Interviewer: What is the target, and where does the binder sit?

Designer: It is the protein component of ribonuclease P from a Latescibacteria bacterium. An 80-residue minibinder covers a site where helices meet strands, together with a positively charged loop.

Interviewer: The target sequence is: MEKLTSRELSPLFEKGRRKRGKVLDLYWMPSDSFKVAVLLTRKVKGSVVRSKTRRRVKEALRLLLPEVKRGCHIAVVVRNGDKDYWELLRELKDLLRSVGLLCGRRYGA

The starting binder is: KLLTRKEARKVARKVKKAFKKGLKGVKDPKAKKKIINKILDKTEKYYESKGYEIAFPEAENDEAMIVFVYAFLLSNAEDN

Computed backbone of the complex, before any changes:
């Protein structure tokens, strides 16, 4: 899972599309590469909570990654860290589906 | 409520100016981060007290933060 740099994140936030969920924001734009980032807002307080939340969202994203369309840059921003793994996974999947970024379980022609 | 894009540009510019002023001559990374966080805390509290939804991401360094603040505020603004 290749990570976006700061230079790549700037145009994504400025020019990319955004879909707001309950506690996650999904940003995405077309690109020649496939790169992702997970960021937390400063409203997620506490080093333990921040570390746990980042790990859970990254894990949820990794689980969904085989179903995610390529050829785009994606950033997931966590606005609030007081949610369990399954809620984060469900919301992330629903966001990706709602913007048309999910494909089938296998690559198809 | 959300900032308009005009408001977001103004806030981003004010925050950028505050970063430049507050970080002038500061060499210690720990001190830089403290100053950045103070500016962001003040800004978030001010706009939250006015009913706005505003939050900044964390960034690894002051240059990345300046870039992210501008882009992030614009992306969270209303389309007008």
């Amino acid at each position: 899972m290749e990570k976006l740099t700061s230079r790549e994140l700037s145009p994504l936030f400025e020019k990319g599309r955004r879909k707001r969920g309950k506690v996650l924001d999904l940003y995405w734009m077309p690109s020649d590469s496939f790169k992702v980032a997970v960021l937390l807002t400063r409203k997620v307080k506490g080093s333990v909570v921040r570390s746990k939340t980042r790990r859970r969202v990254k894990e949820a994203l990794r689980l969904l990654l085989p179903e995610v369309k390529r050829g785009c840059h994606i950033a997931v921003v966590v606005r609030n860290g007081d949610k369990d793994y399954w809620e984060l996974l469900r919301e992330l999947k629903d966001l990706l589906r709602s913007v048309g970024l999910l494909c089938g379980r296998r690559y198809g022609a | 409520k959300l900032l308009t894009r005009k408001e977001a540009r103004k806030v981003a510019r004010k925050v950028k100016k505050a970063f430049k002023k507050g970080l002038k001559g500061v060499k210690d990374p720990k001190a830089k981060k403290k100053i950045i966080n103070k500016i962001l805390d003040k800004t978030e509290k001010y706009y939250e007290s006015k009913g706005y939804e505003i939050a900044f991401p964390e960034a690894e360094n002051d240059e990345a933060m300046i870039v992210f603040v501008y882009a992030f505020l614009l992306s969270n603004a209303e389309d007008n």

How do they fit together?

Designer: The binder's second helix faces target loop residues R42 and K43. The binder loop that follows runs along target residues 40 to 43, and the third helix lies over the surface around target F13. Every structure here, like every gain, loss or unchanged result, is computed rather than measured. Each round alters the parent sequence, meaning the best binder so far.

Interviewer: What does the substitution E48D do in the second helix?

Designer: Predicted affinity is about the same. Aspartate is shorter than glutamate but still forms the salt bridge to target K43, although binder I54 loses its backbone hydrogen bond to that lysine. The parent sequence stays.

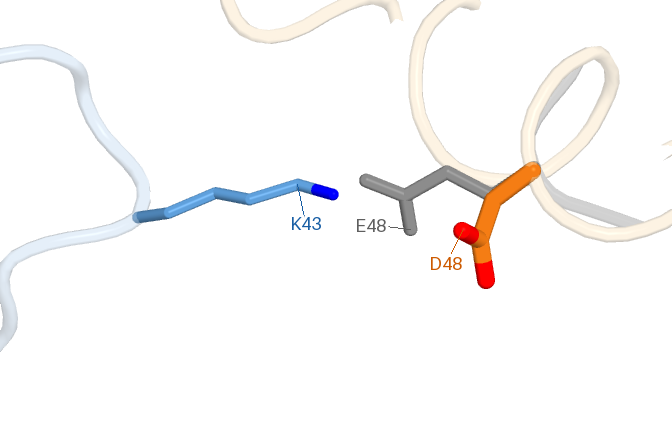
E48D beside target K43, with the old side chain gray, the new one orange and the target blue. Here and below, any dashes link polar atoms that lie close in one sampled model; a bond that most other predictions lack is treated as absent in the text.

Interviewer: And E48R together with F72L in the third helix?

Designer: The predicted effect is negative. Arginine replaces the salt bridge with a like charge near target K43, and leucine loses the phenylalanine's contacts with target F13 and V77. The binder shifts and sheds other contacts too. Either substitution could be responsible.

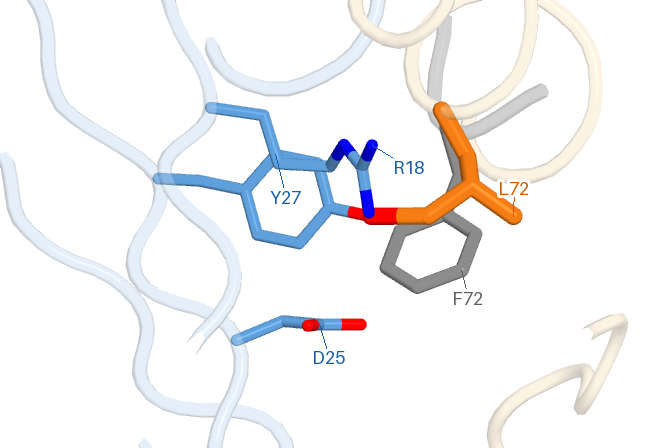
F72L near target R18, D25 and Y27, with the old binder laid onto the new pose.

Interviewer: What about E53D, in the binder's loop?

Designer: It is neutral in the prediction. Aspartate keeps the salt bridge to target R20 and adds one to target K43, while binder I54 loses its hydrogen bond and binder F68 leaves target S6. These changes may offset each other.

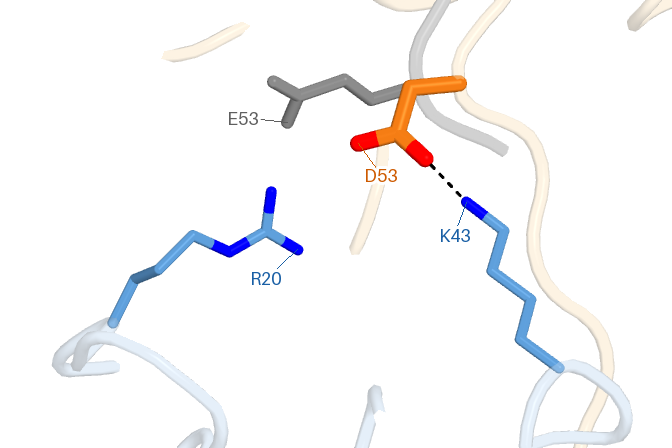
E53D with target R20 and K43.

Interviewer: Suppose that loop takes E53Q and P57V.

Designer: Predicted affinity hardly moves. Uncharged glutamine gives up the bridge to target R20, while valine rests against target L39, where proline only grazed the target. The binder shifts, its R5 reaching the backbone of target E14 and G16 as its third helix loses some packing. Neither substitution is kept.

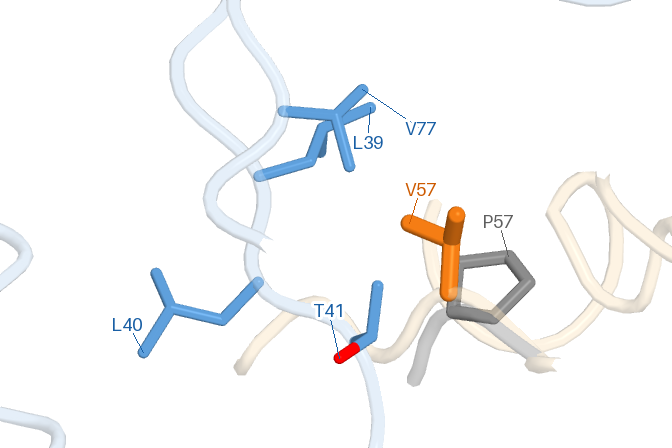
P57V among target L39, L40, T41 and V77.

Interviewer: How does F68L fare in the third helix?

Designer: Predicted affinity is higher. Phenylalanine lay against target S6 and L9, whereas leucine touches target L9 and F13. The smaller, branched side chain probably fits this hydrophobic patch better. F68L enters the parent sequence.

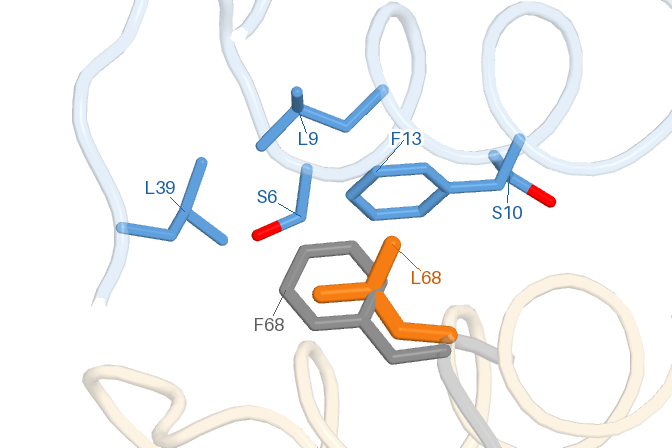
F68L with target S6, L9, S10, F13 and L39.

Interviewer: What happens with E48S?

Designer: The predicted effect is strongly negative. Serine is short and uncharged, and the salt bridge to target K43 disappears. So do binder I54's hydrogen bond, binder E58's bridge to target R54 and binder F72's contact with target V77. The acid may help seat a wider stretch of the interface.

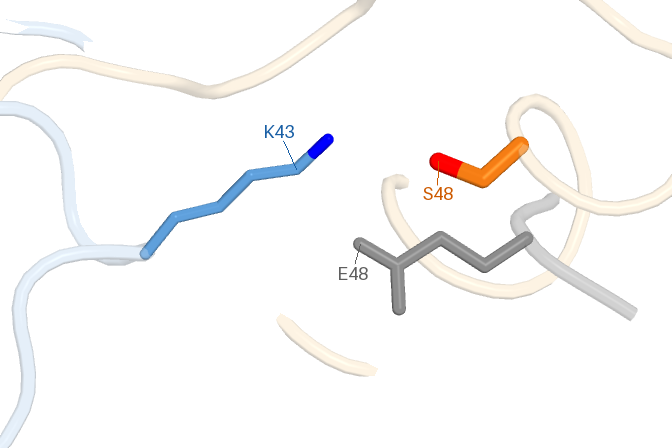
E48S beside target K43.

Interviewer: And P57F in the loop?

Designer: This round gives lower predicted affinity. Proline only brushed the target, while the ring reaches target F13, L39 and V77. However, binder F72 loses target V77, and binder E58 loses its bridge to target R54. The new ring may compete for a surface the binder already uses.

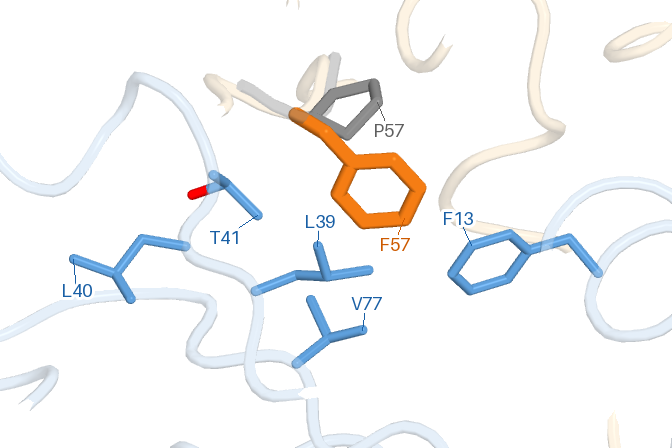
P57F among target F13, L39, L40, T41 and V77.

Interviewer: What does E48L do?

Designer: Predicted affinity is much lower. Leucine makes no lasting contact in place of the bridge to target K43. Binder E53 picks up that lysine and binder D79 pairs with target R18, but hydrogen bonds from binder I54 and N76 are lost. Since aspartate is tolerated while serine and leucine are not, negative charge seems to be what matters at 48.

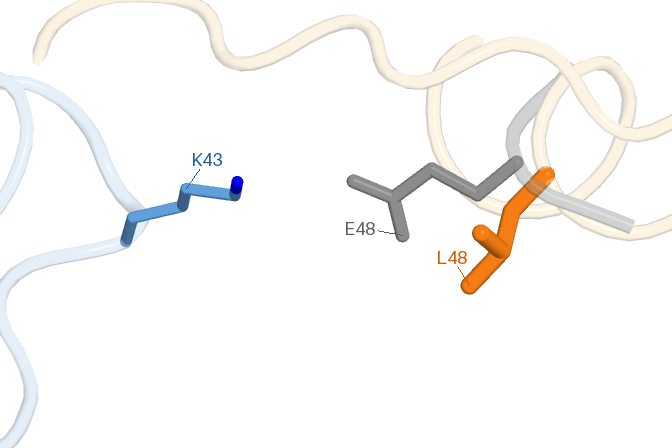
E48L beside target K43.

Interviewer: How about V67R, in the third helix?

Designer: Its predicted effect is positive. Valine simply touched target S6, whereas arginine also hydrogen bonds to it and lies along target R7. Its reach and polar tip apparently outweigh having a like charge nearby. Binder E58 also gains packing and a hydrogen bond with target L40, while losing packing against target R50. V67R is carried forward.

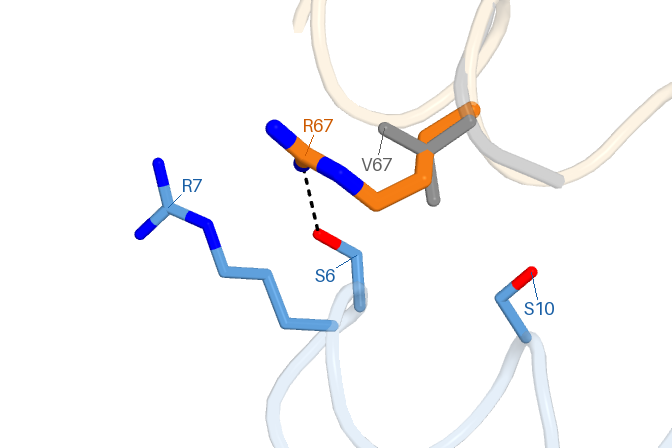
V67R with target S6, R7 and S10.

Interviewer: What comes of I54Q with P57E?

Designer: Predicted affinity is far lower. In the parent sequence, the backbone of I54 bonds to target K43, and P57 skims target residues 39 to 42. The variant cannot be placed reliably on the target, so there are no new contacts to explain the loss or to separate the two loop substitutions.

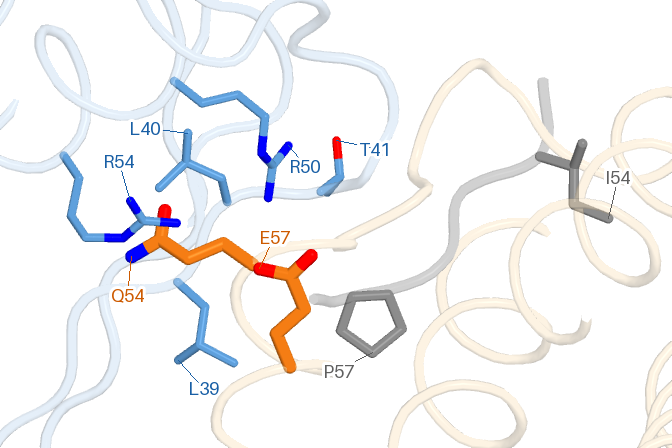
P57E and I54Q laid onto the earlier design's pose, near target L39, L40, T41, R50 and R54.

Interviewer: And F72Y?

Designer: The predicted effect is neutral. Tyrosine covers target F13 and V77 as phenylalanine does, so the added hydroxyl seems to be accommodated without benefit. The parent sequence keeps F72.

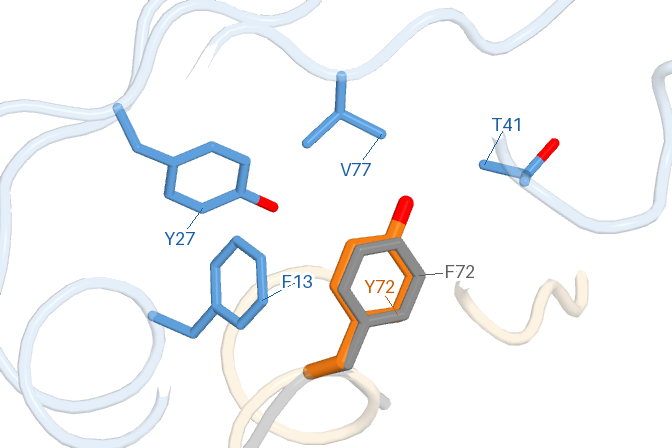
F72Y with target F13, Y27, T41 and V77.

Interviewer: In the second helix, what does E44Q do?

Designer: It lowers predicted affinity. Glutamate formed a salt bridge with target R42, but glutamine makes only glancing contact with target R42 and K43. The two side chains are nearly the same size, which points to the lost charge as the cause.

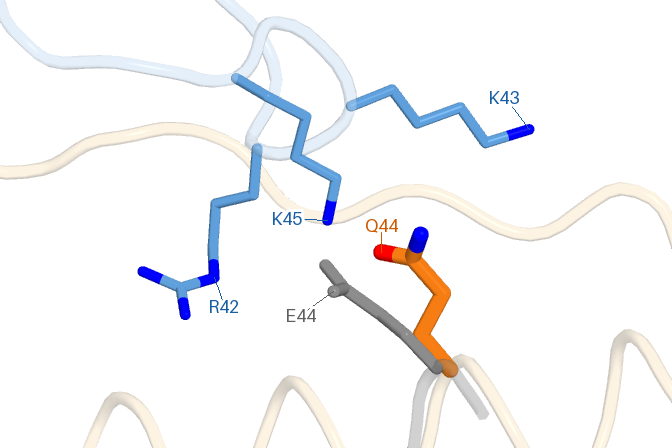
E44Q near target R42, K43 and K45.

Interviewer: What about E44W combined with R67H?

Designer: The pair has a large negative predicted effect, and no trustworthy bound arrangement emerges. It removes both the acid that paired with target R42 and the arginine that bonded to target S6, but how much each matters is unresolved.

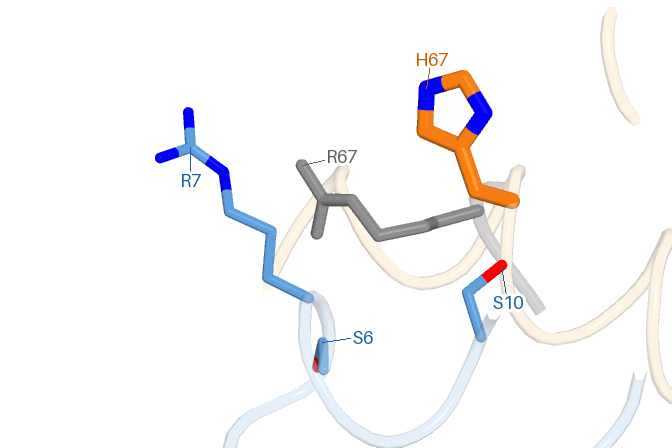
R67H with target S6, R7 and S10.

Interviewer: And R67H with L68A?

Designer: Predicted affinity comes out much lower. Histidine makes a backbone hydrogen bond to target S10 in place of arginine's contacts with target S6 and R7. Leucine spanned target S6, L9, S10 and F13, of which alanine reaches only F13. Binder E58 also loses some contact with target L40. Thinner coverage by the third helix is a plausible cause, though neither substitution is isolated.

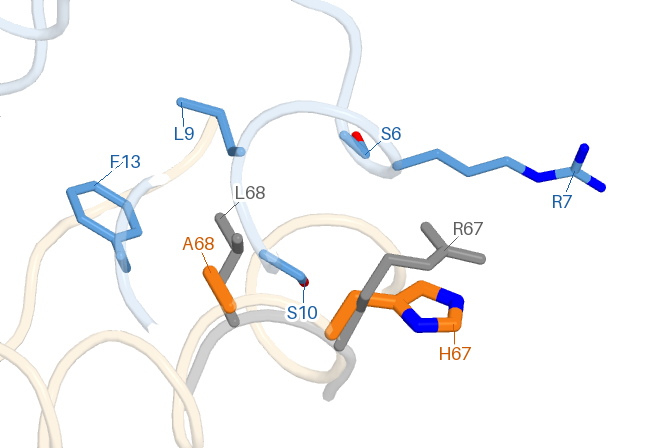
L68A and R67H with target S6, R7, L9, S10 and F13.

Interviewer: How does F72M compare with the parent sequence?

Designer: Its predicted affinity is far lower. Methionine still touches target F13 and V77, so those contacts alone don't explain it. Elsewhere, binder A71 leaves target E14 and binder E58 loses some contact with target L40. Given that tyrosine is tolerated, a flat, rigid ring may supply support that a flexible chain cannot.

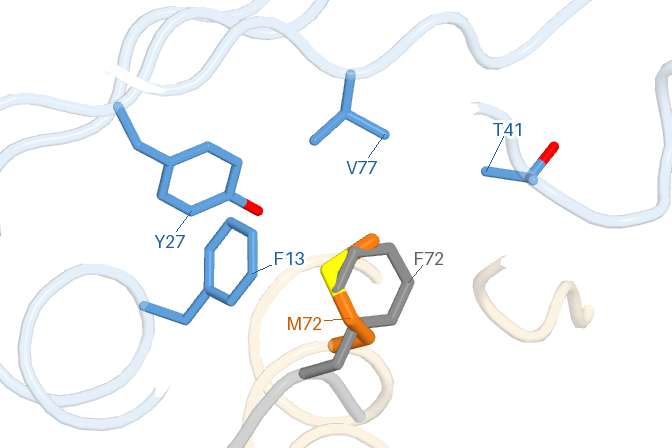
F72M with target F13, Y27, T41 and V77.

Interviewer: What happens with N37W, in the second helix?

Designer: The predicted effect is sharply negative. Asparagine held target R42 through backbone and side-chain hydrogen bonds, whereas tryptophan merely leans on it. Binder E58 and L68 also lose contacts, with target L40 and S6 respectively. Bulk appears to be a poor replacement for polar bonds to this arginine.

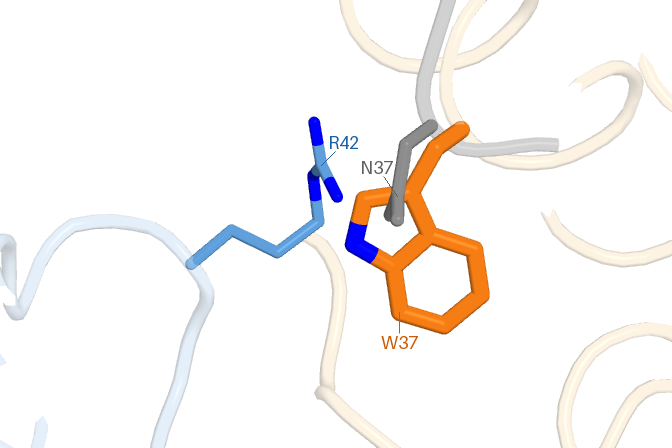
N37W beside target R42.

Interviewer: What about A55S in the loop with A71V in the third helix?

Designer: Together they give higher predicted affinity. Serine only brushes target T41 and K43, where alanine sat against T41. Valine keeps position 71's contacts with target F13 and E14 and adds S10. Binder R67 also reaches target S10, and binder S75 gains a backbone hydrogen bond to target R18. Fuller packing along the helix may contribute, but the credit belongs to the pair, and both join the parent sequence.

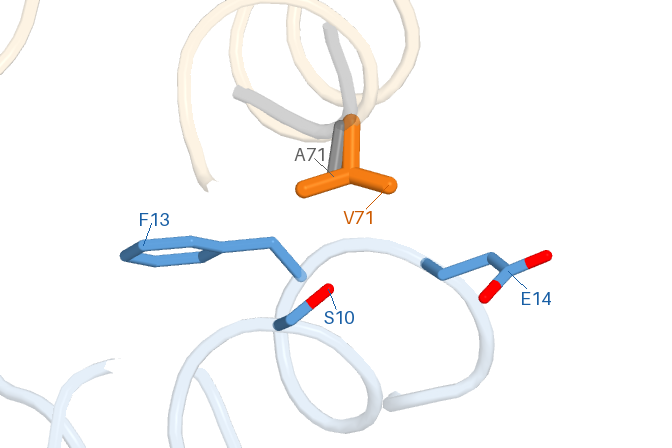
A71V with target S10, F13 and E14.

Interviewer: And E58F, in the loop?

Designer: Predicted affinity is lower. Phenylalanine keeps the backbone-to-backbone hydrogen bond with target L40 and rests against target L40, R42 and R50. It loses glutamate's salt bridges to target R50 and R54 and its side-chain bond to the target L40 backbone. A carboxylate seems better suited to this basic corner.

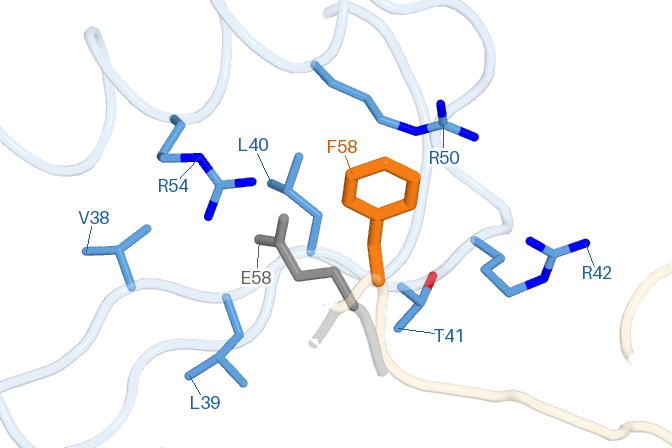
E58F among target residues including L39, L40, R42, R50 and R54.

Interviewer: Which design is best overall?

Designer: The one carrying A55S, V67R, F68L and A71V, whose predicted affinity is much higher than the starting binder's and whose interface is modelled with confidence. Its sequence is: KLLTRKEARKVARKVKKAFKKGLKGVKDPKAKKKIINKILDKTEKYYESKGYEISFPEAENDEAMIRLVYVFLLSNAEDN

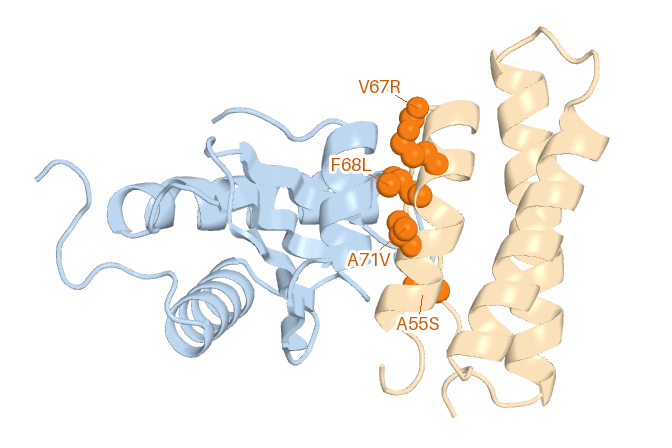
The whole final complex, with the target pale blue, the binder pale orange and side chains that differ from the start as orange spheres.

Interviewer: So what does this target want from a binder?

Designer: The predictions favor acidic and polar partners for its basic residues. Target R42 takes hydrogen bonds from binder N37 and salt bridges from binder E44 and D41, though D41 is never varied. Target K43 calls for an acid of either length at binder position 48. The binder's loop pairs backbone to backbone with the target at F56 and E58, with that glutamate also reaching target R50 and R54. Binder position 53 appears more forgiving.

On the binder's third helix, they favor a close fit around target F13 and S10: leucine at 68, an aromatic ring at 72, and valine at 71, seen only alongside serine at 55. Arginine at 67 adds a hydrogen bond to target S6.

They argue against removing the binder's charges at 44, 48 or 58, replacing the ring at 72 with a flexible chain, or putting large aromatics at 37 or 57. At this site, new packing tends to lower predicted affinity when it costs an existing salt bridge or hydrogen bond.